# Designing a minibinder against a T9SS type A sorting domain

The target was a T9SS type A sorting domain-containing protein from the Bacteroidota/Chlorobiota group.

Target sequence: MKTAPDITYVKRKSEPIIPQTTILWQNYPNPFNPKTSIRYSIRSNLDVSIKVYDLLGKEIATLVNEKKPAGAYTVEFDASKLSSGIYFYQLQAGDFIETKKMILMR

Starting binder sequence: SSRFEIFAIAFRALRSEGFSREELIEEVREVLYEQKKLNGVSREEMQEFFDLFRKDTDLTDEERELLEAIEKLFEKIFSQ

Backbone model:
């Protein structure tokens, strides 16, 4: 019976490119002026929306509102027409809902 | 979703980050001035917001006091 060599390095299969979870990241830069990027990932094909709100809940913008395949994504928000202040962005992807704060410093 | 639901999320998020009641009221004051300046909300829309918030029987004492402070601030700003 032939024993296998003692090898300390074994090639691993490539990791899946499909995200394992649905995630909303903090925008970058933050604070921002007047543009920022919002990263998110979704684990399956979902209806996705990202909406921006002011502190009193007024919808300021819809950045994403479409069905998207599983994957990792980035969307840019341009706040050129807004005053400095605190704003919120919300990802809805199927049953996943998450809201994060961003700070516009014009 | 309704303005009330989004405001409740925003309020809780800022409180969890350590904003004082006074800091929260200052942020709201800035938003109210912007909305008045840009005609971004009618008086009727703001009254509906306060009415919906007031009907919520699960408000904490802190939330109720904040709502009352915001309503007074709104009346002061929109009466000018």
């Amino acid at each position: 019976m032939k024993t296998a060599p003692d090898i300390t390095y074994v090639k691993r299969k490539s990791e899946p490119i499909i995200p394992q979870t649905t995630i909303l990241w903090q925008n970058y830069p933050n604070p921002f002026n007047p543009k920022t990027s919002i990263r998110y990932s979704i684990r399956s094909n979902l209806d996705v929306s990202i909406k921006v709100y002011d502190l009193l809940g007024k919808e300021i913008a819809t950045l994403v509102n479409e069905k998207k395949p599983a994957g990792a994504y980035t969307v840019e928000f341009d706040a050129s027409k807004l005053s400095s202040g605190i704003y919120f962005y919300q990802l809805q992807a199927g049953d996943f809902i998450e809201t994060k704060k961003m700070i516009l410093m014009r | 979703s309704s303005r009330f639901e989004i405001f409740a999320i925003a309020f809780r998020a800022l409180r969890s980050e350590g904003f004082s009641r006074e800091e929260l009221i200052e942020e709201v004051r800035e938003v109210l001035y912007e909305q008045k300046k840009l005609n971004g909300v009618s008086r009727e829309e703001m009254q509906e917001f306060f009415d919906l918030f007031r009907k919520d029987t699960d408000l904490t004492d802190e939330e109720r006091e904040l709502l009352e402070a915001i309503e007074k601030l709104f009346e002061k700003i929109f009466s000018q």

Every structure and every verdict on binding here came from computation rather than experiment.

## Helix contacts with L56 and I86

Step 1 changed binder R to T at position 3. Against the reference, meaning the best design so far, it likely lost on binding. R3, in helix 1, had hydrogen-bonded to the backbone of target L56 and lain against G57 and K58. The mutant could not be placed reliably, but threonine was probably too short to make that bond.

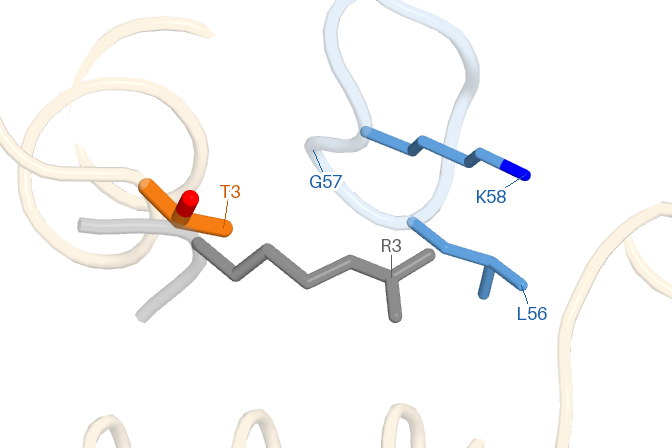
R to T at position 3, with the old side chain in gray, the new one in orange and target L56, G57 and K58 in blue. Here and below, any dashes link polar atoms that lie close in one sampled model; the discussion ignores those that don't recur across predictions.

Step 2, E to N at position 27 in helix 2, was a predicted loss for binding. E27 had rested against target I86, a contact that glutamate's nonpolar stem can supply. Asparagine is shorter and may have offered less of that surface, though its own placement was uncertain.

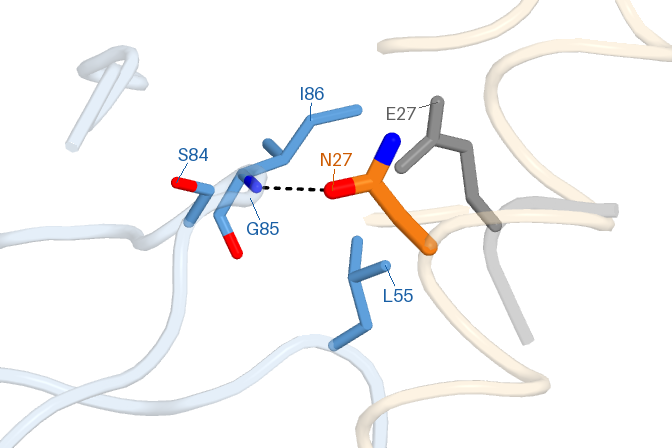
E to N at position 27, near target L55, S84, G85 and I86.

With step 3, F to L at position 7, the target was expected to be held more weakly. F7 had pressed on target L56 from helix 1, and the mutant had no dependable pose. With the surrounding residues unchanged, the smaller leucine may have filled the space less well.

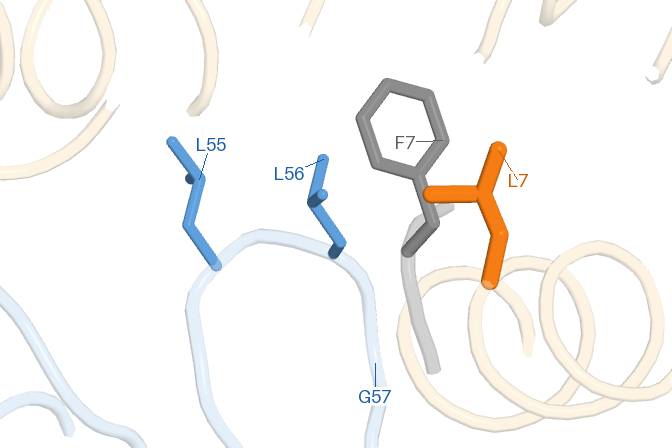
F to L at position 7, near target L55, L56 and G57.

Step 4 tried R to P at position 3 and likely lost to the reference. No trustworthy pose emerged. Proline cannot donate the hydrogen bond that arginine made to the target's L56 backbone, so the explanation offered for threonine plausibly applied again.

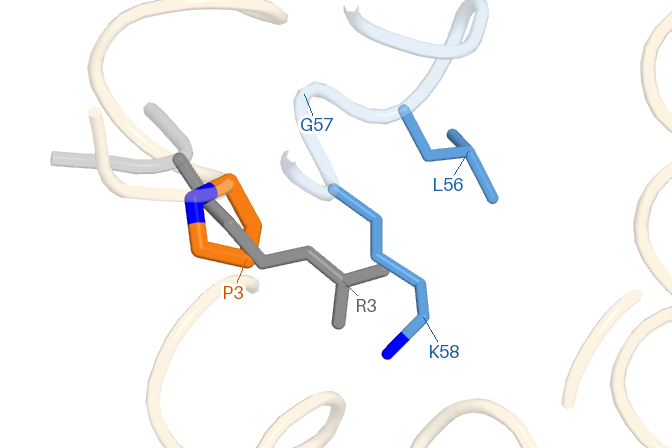
R to P at position 3, overlaid on the earlier pose beside target L56, G57 and K58.

## The Y53 to K58 stretch

Step 5, Q to R at position 35 in helix 2, was predicted to be binding-neutral. Glutamine's hydrogen bond to target D54 gave way to a salt bridge, and arginine also leaned on L56 and K58. Meanwhile, the backbone of binder G40 lost its hydrogen bond to K58. These changes may have offset one another, and the reference was kept.

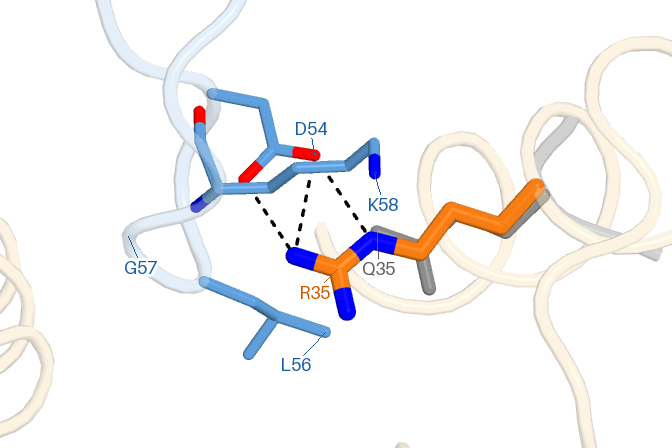
Q to R at position 35, near target D54, L56, G57 and K58.

Step 6 made I to T at position 6, and the predicted hold on the target weakened. I6, in helix 1, had covered target Y53 and G57. The mutant's pose was unresolved, but threonine's hydroxyl probably suited this nonpolar contact poorly.

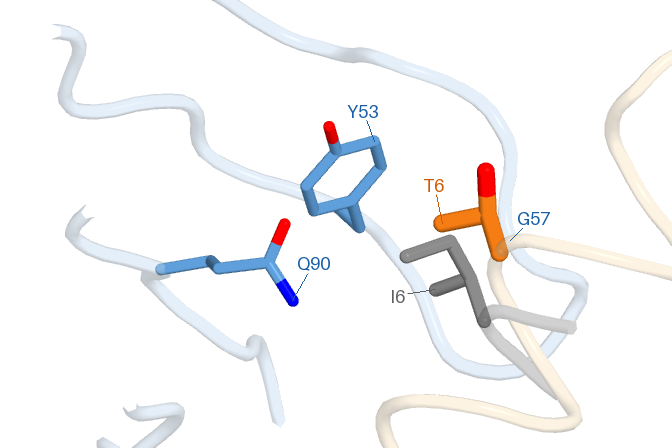
I to T at position 6, near target Y53, G57 and Q90.

Step 7 combined F to E at position 7, A to I at position 10, F to L at position 19 and F to V at position 49. Against the reference, the set likely lost on binding. The original residues had met target L56, F88 and I86 and grazed L56, respectively. A charge beside L56 was a plausible liability, but with simultaneous mutations and no reliable pose, none could be singled out.

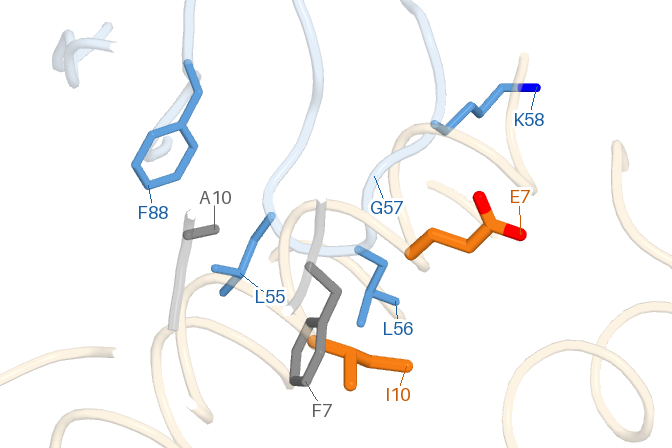
F to E at position 7 and A to I at position 10, overlaid on the earlier pose beside target L55 to K58 and F88.

Step 8, F to Y at position 7, was a computed loss for binding. Tyrosine kept the kind of ring that had contacted target L56 but added a hydroxyl, which may have been awkward in nonpolar surroundings. The mutant's position was too uncertain to confirm this.

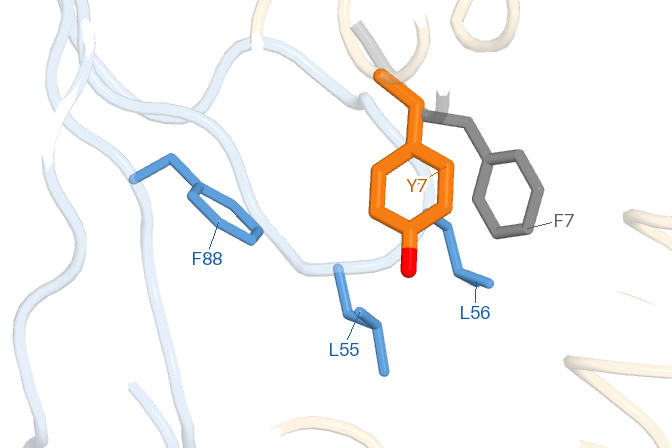
F to Y at position 7, near target L55, L56 and F88.

## The I86 and K101 side

After step 9, F to Y at position 19, the target was predicted to be held more tightly, and this design became the reference. Both rings sat against target I86 from the loop following helix 1, so the contacts did not explain the gain. The hydroxyl may have suited the polar surroundings of nearby target K101, although no hydrogen bond was seen at this stage.

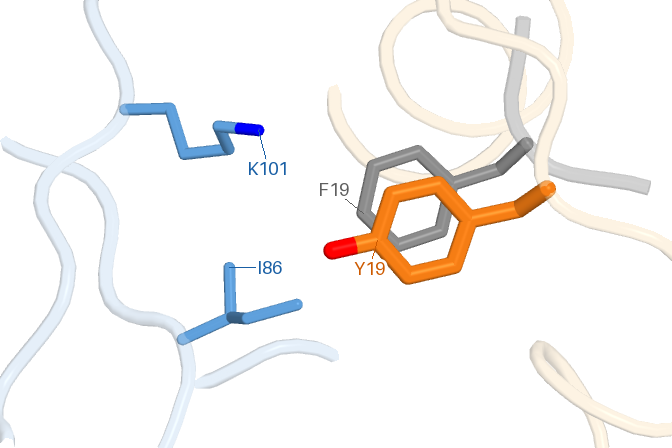
F to Y at position 19, near target I86 and K101.

Step 10 changed L to N at position 14 and likely lost to the reference by a wide margin. In that reference, L14 in helix 1 had nestled against target L55 and I86. The mutant gave no reliable pose. Burying an amide is costly without hydrogen-bond partners, which probably made asparagine a poor match for these side chains.

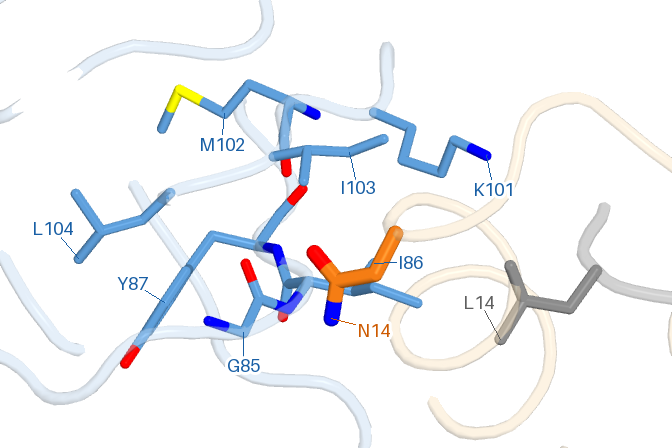
L to N at position 14, overlaid on the earlier pose beside target G85 to Y87 and K101 to L104.

## Around D54, L56 and F88

Step 11, L to F at position 32 in helix 2, was a predicted loss for binding. Both side chains contacted target L56, while neighbouring binder V31 traded its contact with D54 for one with L55. The larger ring may have nudged the helix, though the contacts showed no clear cause for the loss.

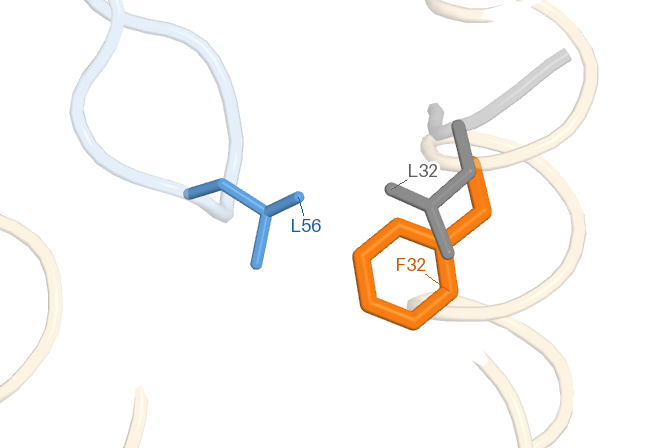
L to F at position 32, near target L56.

With step 12, R to L at position 3, the target was expected to be held far more weakly. As with threonine and proline, the complex could not be modelled with confidence. Leucine offered nonpolar bulk but no side-chain donor for the target's L56 backbone, suggesting that packing alone could not replace arginine.

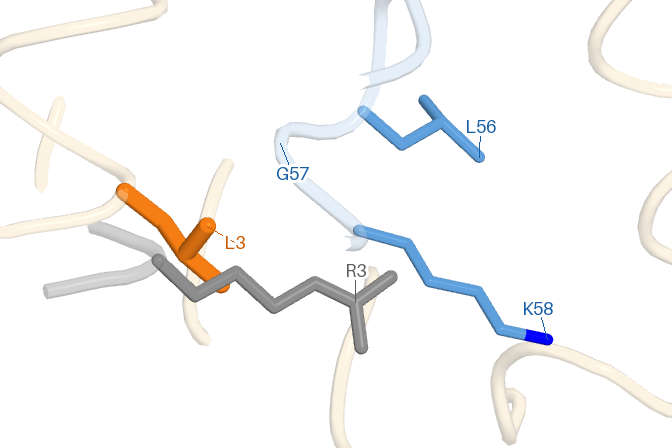
R to L at position 3, near target L56, G57 and K58.

Step 13 changed Q to Y at position 35. It likely won on binding by a large margin and became the reference. Glutamine had hydrogen-bonded to target D54 and touched K58. Tyrosine did both and also packed against D54 and L56, although binder V31 lost contact with D54 and G40 lost its bond to K58.

Arginine had reached the same target residues and given up the same G40 bond without a predicted gain. Tyrosine's advantage therefore probably lay in its broad, rigid ring, which supplied packing without putting a positive charge beside K58.

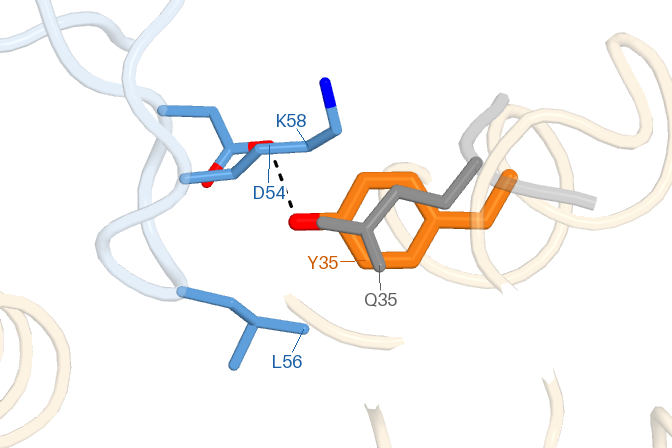
Q to Y at position 35, near target D54, L56 and K58.

Step 14, A to G at position 10, was a computed loss for binding. Alanine's methyl group had sat against target F88, which glycine only brushed. Removing it probably left a gap, and glycine may also have loosened helix 1.

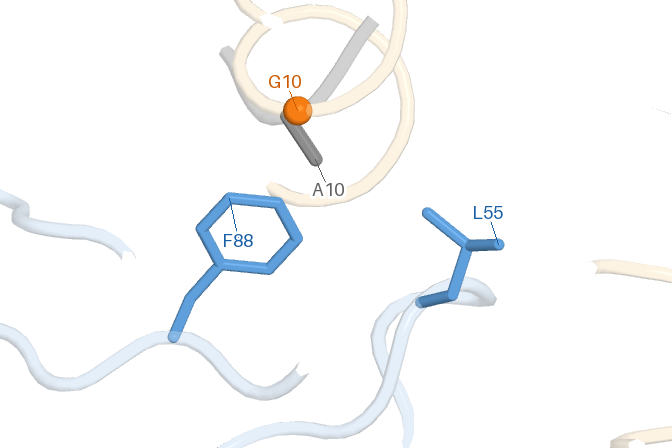
A to G at position 10, near target L55 and F88.

Step 15 combined R to S at position 3, I to L at position 6, F to K at position 7 and E to D at position 17. The predicted hold became far weaker, with no credible pose. The mutations replaced residues that had gripped target Y53 and L56 to K58, along with E17, which had formed a salt bridge to target K101. Losing R3 had been unfavorable before, but each mutation's share here was unknown.

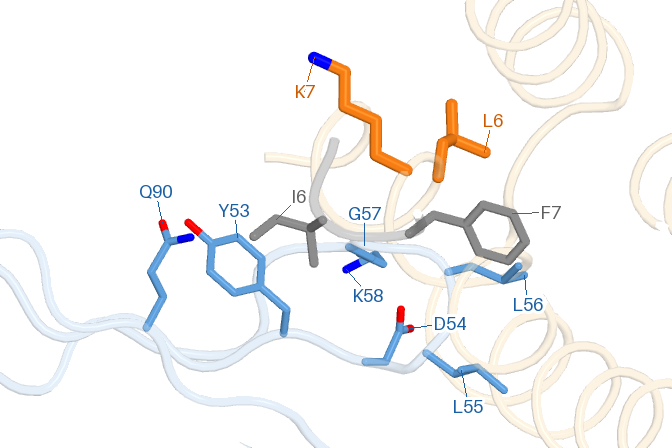
I to L at position 6 and F to K at position 7, overlaid on the earlier pose beside target Y53 to K58 and Q90.

Step 16 combined I to V at position 6, F to L at position 7, A to N at position 10 and F to L at position 49. The set likely beat the reference on binding and replaced it. V6 kept the contacts with target Y53 and G57, and L7 kept L56, while L49 in helix 3 only skimmed the L56 that F49 had pressed on. N10 retained F88 and added hydrogen bonds to the backbone of target D54 and L55.

Elsewhere, binder F11 gained contact with L55 and L56, Y19 formed a hydrogen bond to K101, and L14 lost contact with I86. The N10 bonds were an appealing explanation, but no mutation could be credited alone. F to L at position 7 had been a predicted loss by itself, so its effect may have depended on its neighbours, or the other mutations may have outweighed it.

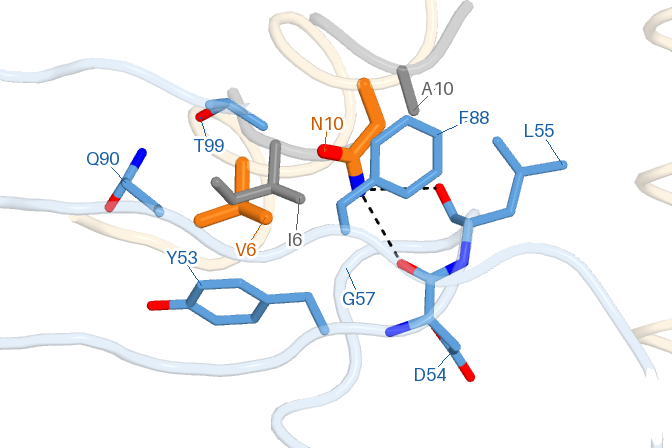
A to N at position 10 and I to V at position 6, near target Y53, D54, L55, G57, F88, Q90 and T99.

## The N-terminus and helix 1

Step 17, S to M at position 1, was predicted to be binding-neutral, so the reference stayed. Serine had only grazed target Q90 and Q92, whereas methionine reached I97. A contact made from a flexible chain end may have been too loose to matter.

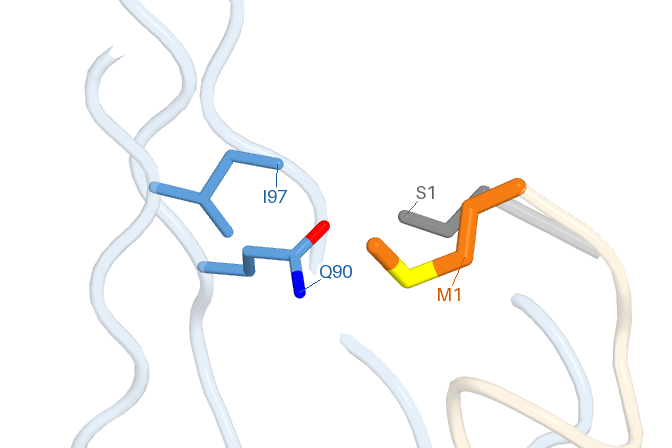
S to M at position 1, near target Q90 and I97.

With step 18, F to L at position 11, the target was expected to be held about as tightly, and the mutation was not adopted. F11 had lain against target L55 and L56, while leucine only just reached L55. The ring's contacts therefore seemed to contribute little.

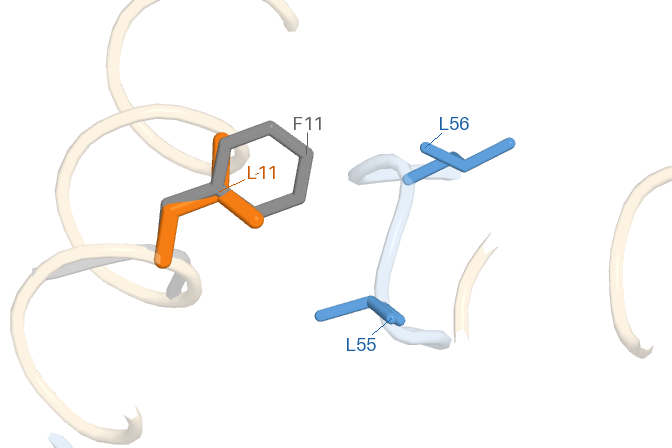
F to L at position 11, near target L55 and L56.

## The interface as a whole

The best design came from step 16 and carried V6, L7, N10, Y19, Y35 and L49. Its modelled interface was confident, and it was predicted to bind far better than the starting design.

Final binder sequence: SSRFEVLAINFRALRSEGYSREELIEEVREVLYEYKKLNGVSREEMQELFDLFRKDTDLTDEERELLEAIEKLFEKIFSQ

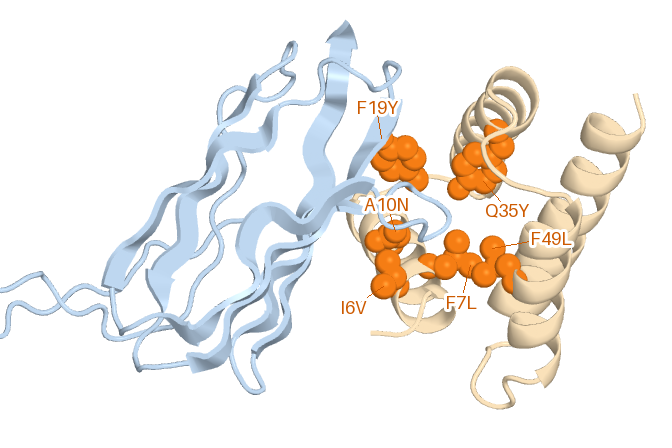
The final complex, with the target in pale blue, the binder in pale orange and the side chains that differ from the start as orange spheres.

The predictions favored a binder that wrapped the target's L55 and L56 in nonpolar side chains, here at binder positions 7, 11, 14, 28, 31 and 32, and added hydrogen bonds to that loop. Arginine was preferred at position 3, where it bonded to the L56 backbone. Tyrosine at position 35, pairing ring packing with a bond to D54, gave the largest predicted gain. Asparagine at position 10 bonded to the loop's backbone while touching F88, though it was only tried in combination.

On the neighbouring strands, the models favored a branched nonpolar residue at position 6 against target Y53, leucine at 14 against F88, and tyrosine at 19 against I86 and K101. Glutamate was preferred to asparagine at 27, and E17 retained its salt bridge to K101.

The predictions argued against replacing R3, placing small polar residues at 6 or 14, adding a hydroxyl to the ring at 7, using glycine at 10 or enlarging L32 to phenylalanine. A salt bridge from position 35 or a new contact from the N-terminus brought no predicted benefit.